Designing a minibinder for archaeal 30S ribosomal protein S17e

Target sequence: MGKAVPKNVKTRAGILLQVKPELFGAEFEKNKQALGTLGIPFSKTVRNLVTGYITREVKKKANKEKRQQAAKKPVVA

Starting binder sequence: PPEVEADIYFFIRIIDIFLKDVKENNSKKLLRKLKKIFRRLVRLDREDIEEEGASEEYKRLLEEAVERAEKRIDEAEEEVDEKQQ

Here is the predicted structure of the unmutated complex.
Amino acid sequence: MGKAVPKNVKTRAGILLQVKPELFGAEFEKNKQALGTLGIPFSKTVRNLVTGYITREVKKKANKEKRQQAAKKPVVA
Amino acid sequence: PPEVEADIYFFIRIIDIFLKDVKENNSKKLLRKLKKIFRRLVRLDREDIEEEGASEEYKRLLEEAVERAEKRIDEAEEEVDEKQQ
């Protein structure tokens, strides 16, 4: 049976984005390497889950900002 | 498995990272953010212990880590206040 992202993974990923938002971007492999530089002893499975959630949250924020910015742009003639 | 142990390491590492940033930037804004995250992490870890149970040794280790972090945060706050004088 498939599972949603565990609660503690979501909470810890959210905290990492609050602590070092500039460290993470929209690319999974870069986020995985960046997470590794923090020296937190995640298991491989938990590390990948945390990385995936961070990547999704960054993409969600970027898409929201893109929609908001597009709605404010004047029509170019 | 050592899930509680990993939670204590996560707690310690996040506090270390944030304290370094606070001291390097001499920033009350980052200090307030650290205090907010500290309270959230303490609540998360205490709730997990209450729900799943833990040995008295693990409970003691968590509270020691919390107490040490509190002292480090207080010391950092005093340093920020002094440097702004």
């Amino acid at each position: 049976m498939g599972k949603a992202v565990p609660k503690n993974v979501k909470t810890r990923a959210g905290i990492l984005l609050q602590v070092k938002p500039e460290l993470f971007g929209a690319e999974f492999e870069k986020n995985k390497q960046a997470l590794g530089t923090l020296g937190i002893p995640f298991s491989k499975t938990v590390r990948n889950l945390v990385t995936g959630y961070i990547t999704r949250e960054v993409k969600k924020k970027a898409n929201k900002e893109k929609r908001q910015q597009a709605a404010k742009k004047p029509v170019v003639a | 498995p050592p899930e509680v142990e990993a939670d204590i390491y996560f707690f310690i590492r996040i506090i270390d990272i944030f304290l370094k940033d606070v001291k390097e930037n001499n920033s009350k804004k980052l200090l307030r953010k650290l205090k907010k995250i500290f309270r959230r992490l303490v609540r998360l870890d205490r709730e997990d212990i209450e729900e799943e149970g833990a040995s008295e040794e693990y409970k003691r280790l968590l509270e020691e880590a919390v107490e040490r972090a509190e002292k480090r945060i207080d010391e950092a706050e005093e340093e920020v206040d002094e440097k702004q004088q």

All structures and binding outcomes here come from computation, not experiment.

Step 1. What does Ile17Ser + Ile37Ala + Arg40Tyr, spanning binder helices 1 and 2, do to the starting design? Result: It is predicted to weaken binding, and no reliable complex emerges. Ile17 originally rests against target Lys20 and Leu38, while Ile37 and Arg40 only graze the target. Shrinking both isoleucines may remove useful nonpolar surface, though the three changes cannot be separated. The starting design remains the parent sequence.

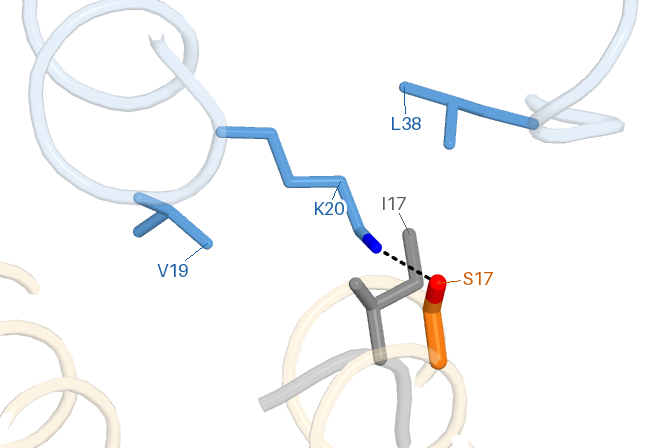
Ile17Ser near target Val19, Lys20 and Leu38, with the old side chain gray, the new one orange and target residues blue. Throughout, dashed lines are the polar contacts of just the one model drawn; the description keeps to bonds found in a majority of the models.

Step 2. How does Ile14Gly + Arg40Trp fare? Result: Computed binding goes down sharply, with no dependable pose. In the parent sequence, Ile14 on helix 1 lies lightly against target Ile15, Leu16 and Val19. Glycine could leave a hollow there and loosen the helix, and tryptophan may be too bulky near target Gln18. Neither change is kept.

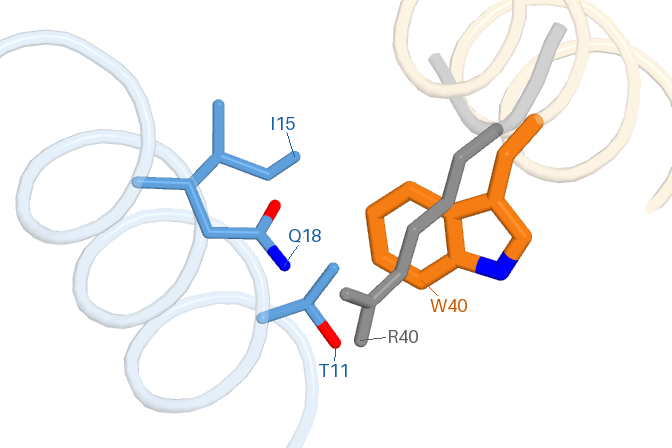
Arg40Trp overlaid on the parent pose, with target Thr11, Ile15 and Gln18.

Step 3. What about Arg43Glu + Glu56Pro, in helices 2 and 3? Result: Predicted binding is essentially unchanged. Neither position holds a lasting contact before or after, which may explain the tolerance for a charge reversal and a proline. Binder Leu44 gains packing with target Asn8 and Arg12, but the parent sequence stays.

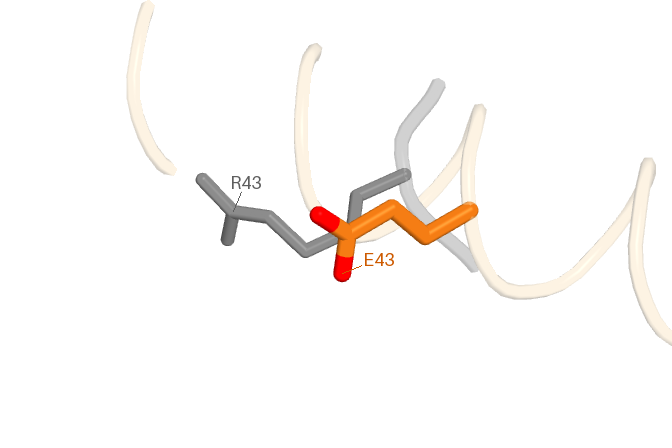
Arg43Glu, with no target residue close enough to draw.

Step 4. What follows from Asp7Gly + Asp48Glu, in helices 1 and 2? Result: The predicted effect is positive. Position 7 gives up its packing and salt bridge with target Arg12. Glu48, a carbon longer than the aspartate that made no stable contact, now bridges to Arg12 and also hydrogen-bonds and packs with target Asn8. Binder Leu44 settles against both. Arg12 may be better approached from helix 2, though neither change is tested alone. Both enter the parent sequence.

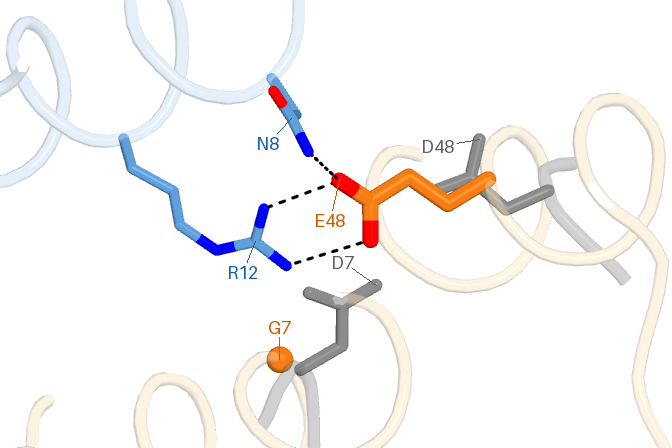
Asp48Glu and Asp7Gly with target Asn8 and Arg12.

Step 5. How does helix 1 respond to Ala6Glu + Phe10Tyr? Result: Predicted binding is reduced. Phe10 nestles among target Arg12, Ile15, Leu16, Ile40 and Phe42. Tyrosine loses the Ile15 contact but hydrogen-bonds to the Arg12 backbone, and Glu6 bonds to the backbone of target Ser43. These bonds may not repay the cost of bringing polar groups into a greasy site. The pair is dropped.

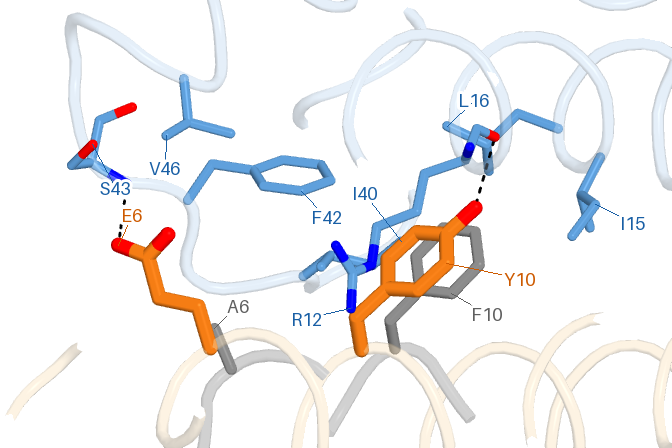
Phe10Tyr and Ala6Glu with target Arg12, Ile15, Leu16, Ile40, Phe42 and Ser43.

Step 6. And Gly7Asp + Phe10Leu, on the same helix? Result: The predicted effect is strongly negative, and the binder cannot be placed with confidence. The starting design accommodates Asp7, so suspicion falls on leucine, which probably fills the target pocket less well than a flat aromatic ring. The parent sequence stands.

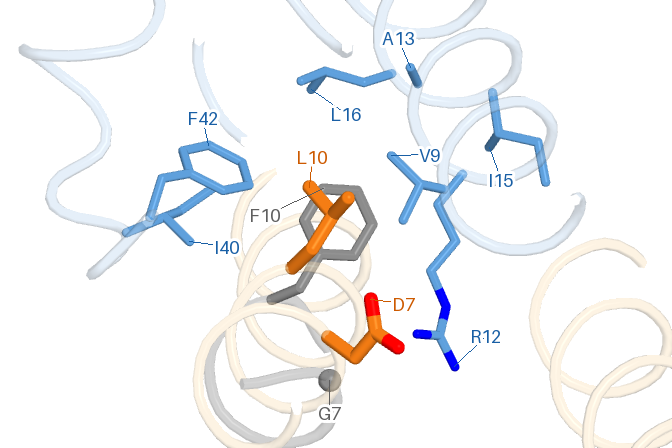
Phe10Leu and Gly7Asp with target Arg12, Ile15, Leu16, Ile40 and Phe42.

Step 7. What does Glu3Arg + Glu48Asn do? Result: Computed binding holds about level. Position 3, early in helix 1, loses a faint contact with target Val46. The shorter, neutral Asn48 only brushes target Asn8 and Arg12, and binder Arg40 loses a hydrogen bond to target Gln18. Glu48's bonds thus appear dispensable here, cautioning against crediting them alone for step 4. Neither change is adopted.

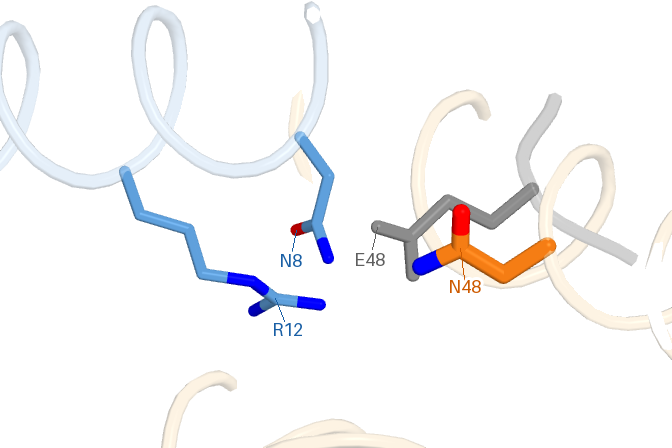
Glu48Asn with target Asn8 and Arg12.

Step 8. How does Lys33Leu + Ile37Val + Leu41Gly, all in helix 2, perform? Result: It is predicted to weaken binding greatly, leaving no trustworthy pose. In the parent sequence, Lys33 hydrogen-bonds to the backbone of target Gln18, Ile37 meets target Val19, and Leu41 covers target Ile15. The smaller side chains probably uncover this nonpolar patch, and glycine may destabilize the helix. All three are discarded.

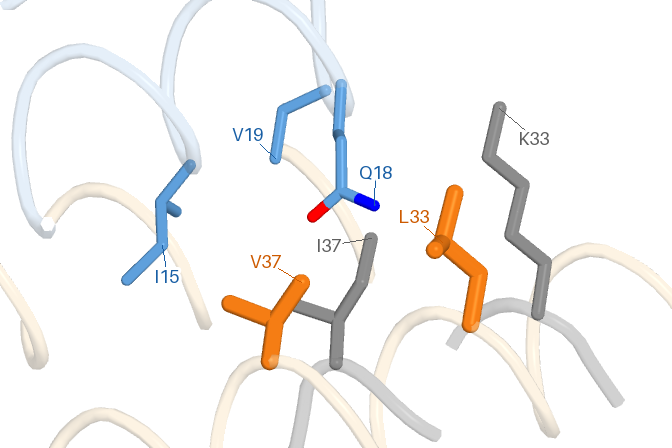
Ile37Val and Lys33Leu with target Ile15, Gln18 and Val19.

Step 9. What happens with Lys33Leu + Glu70Arg + Lys83Ala? Result: Computed binding goes up. Leu33 trades the hydrogen bond for a glancing contact with target Gln18, while the two helix 3 positions remain off the interface. Binder Ala6 gains packing on target Pro41 and Ile37 on target Ile15, though Glu48 packs less with target Asn8. The gain may reflect a small shift in fit, with no single change identifiable as its cause. All three carry forward.

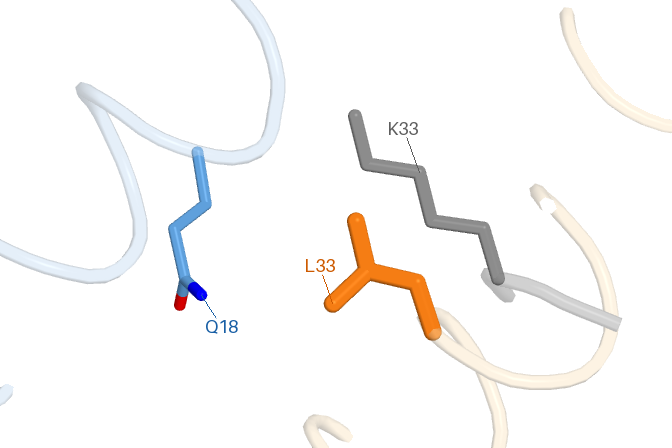
Lys33Leu beside target Gln18.

Step 10. What comes of Ile14Phe + Leu44Lys + Glu48Arg? Result: Predicted binding is severely reduced, and the pose becomes uncertain. The parent's Ile14 packs on target Ile15, and its Leu44 on target Asn8, Thr11 and Arg12. Phenylalanine may crowd the first site, while positive charges at 44 and 48 could repel Arg12, previously Glu48's partner. None is retained.

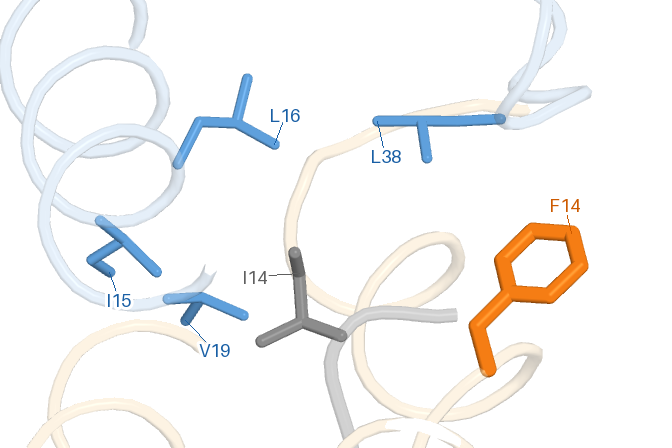
Ile14Phe overlaid on the parent pose, with target Ile15, Leu16, Val19 and Leu38.

Step 11. What is the effect of Phe18Ala alone, in helix 1? Result: It is predicted to strengthen binding. Phe18 leans on target Val19, whereas alanine makes no lasting contact. The contacts do not explain the gain; perhaps the large ring hinders seating, or alanine favors the helix. Ala18 joins the parent sequence.

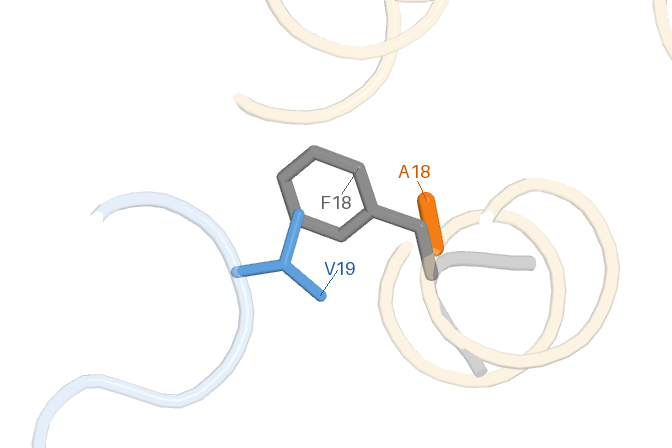
Phe18Ala beside target Val19.

Step 12. How about Tyr9Ala + Arg13Ile, also in helix 1? Result: The predicted effect is neutral. Ala9 still meets target Pro41 and Ile13 still meets target Ile40, although binder Glu3 loses its packing on target Val46. This target loop seems to need neither the ring nor the charge. The parent sequence is unchanged.

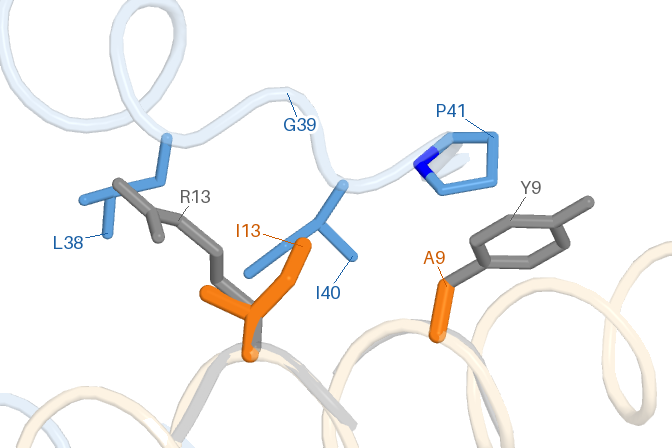
Arg13Ile and Tyr9Ala with target Leu38, Gly39, Ile40 and Pro41.

Step 13. What does Arg40Tyr do by itself? Result: Computed binding goes down. On helix 2, arginine skims target Thr11, and tyrosine skims target Ile15 instead. Such faint contacts explain little, but aromatics here also accompany the losses in steps 1 and 2, suggesting that this edge prefers a flexible, polar side chain. Arg40 stays.

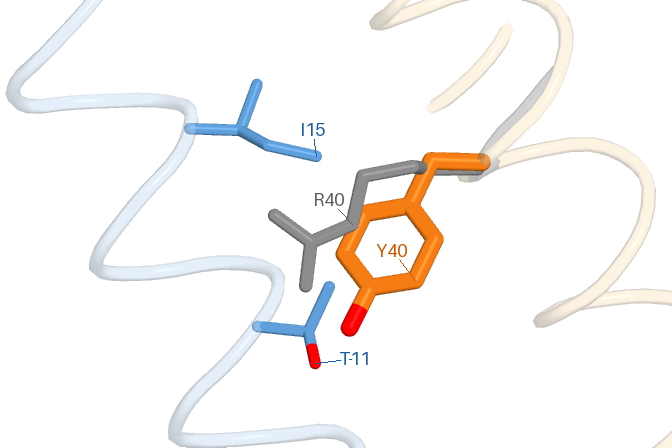
Arg40Tyr with target Thr11 and Ile15.

Step 14. How does Ile37Val + Leu41Gly + Glu82Ala fare? Result: The predicted effect is heavily negative, with no credible complex. Ile37 and Leu41 both press on target Ile15 in the parent sequence, while Glu82 in helix 3 has no stable contact. Together with step 8, this implicates the pair at 37 and 41 without distinguishing between them. The changes are set aside.

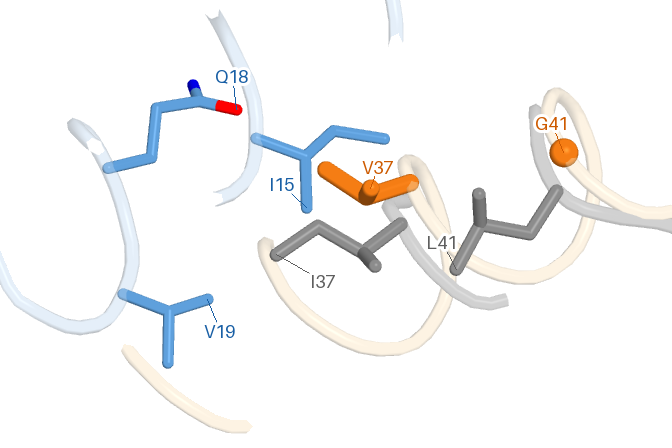
Ile37Val and Leu41Gly overlaid on the parent pose, with target Ile15, Gln18 and Val19.

Step 15. What about Ile14Arg alone? Result: Computed binding falls steeply, and no confident placement is found. Isoleucine packs against target Ile15, and a long, charged arginine probably cannot be buried in these nonpolar surroundings. Ile14 is kept.

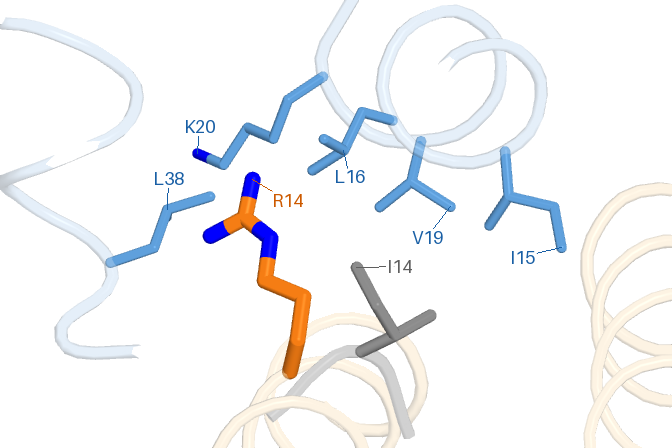
Ile14Arg overlaid on the parent pose, with target Ile15, Leu16, Val19, Lys20 and Leu38.

Step 16. What follows from Leu19Val + Glu57Ala + Gln84Asn, in helices 1 and 3? Result: Predicted binding is improved. None of these positions engages the target steadily before or after, but binder Leu33 now packs against target Gln18. Any benefit is presumably indirect, perhaps through how the helices sit together. This becomes the parent sequence.

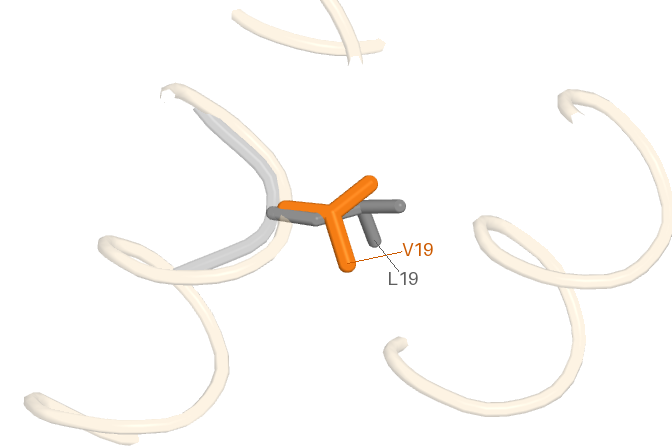
Leu19Val, with no target residue close enough to draw.

Step 17. How does Ile14Val + Asp45His + Glu48Met perform? Result: It is predicted to weaken binding substantially. Val14 keeps light contacts much like isoleucine's. Both salt bridges to target Arg12 vanish: His45 makes no stable contact, and Met48 only packs on target Asn8. Binder Leu44 also leaves Arg12, and Ile37 leaves target Ile15. New contacts, including a salt bridge from binder Asp21 to target Lys20, do not compensate. Leaving Arg12 without an acidic partner is a likely cause. The changes are rejected.

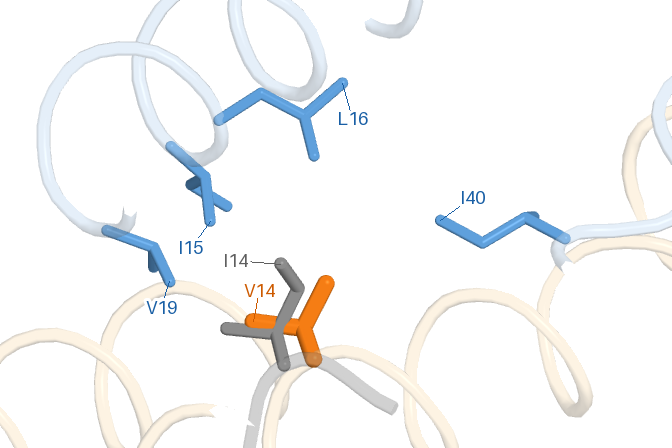
Ile14Val with target Ile15, Leu16, Val19 and Ile40.

The best design is that of step 16, with a confidently modelled interface and far better predicted binding than the start. It carries Asp7Gly + Phe18Ala + Leu19Val + Lys33Leu + Asp48Glu + Glu57Ala + Glu70Arg + Lys83Ala + Gln84Asn.

Final binder sequence: PPEVEAGIYFFIRIIDIAVKDVKENNSKKLLRLLKKIFRRLVRLDREEIEEEGASEAYKRLLEEAVERARKRIDEAEEEVDEANQ

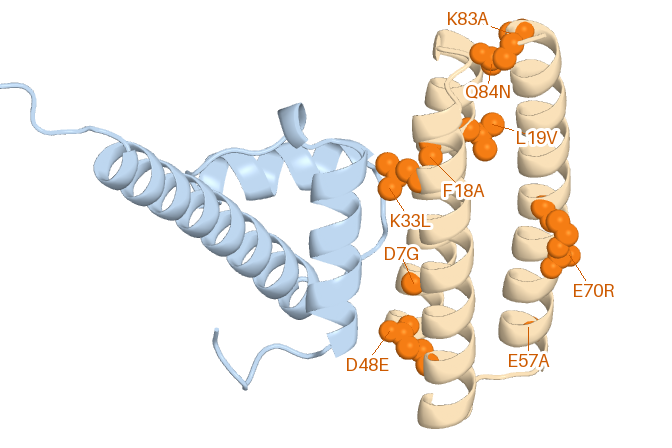
The final complex, with the target pale blue, the binder pale orange and side chains that differ from the start as orange spheres.

What does this target want from a binder? The predictions favor a nonpolar center: Phe10 in the pocket formed by target Arg12, Ile15, Leu16, Ile40 and Phe42, with Ile14, Ile37 and Leu41 around target Ile15, and Ile17 beside target Val19 and Lys20. They also favor an acidic partner for target Arg12, supplied by Asp45 and Glu48 next to the nonpolar Leu44, although Asn48 is tolerated with Asp45 present. At the margins, alanine is preferred to phenylalanine at binder position 18 and arginine to tyrosine at 40, while 9 and 13 are permissive.

The predictions argue against a positive charge at binder position 14 and, less certainly because the changes come in groups, against replacing Phe10, shrinking 37 and 41 together, or facing target Arg12 with positive side chains at 44 and 48.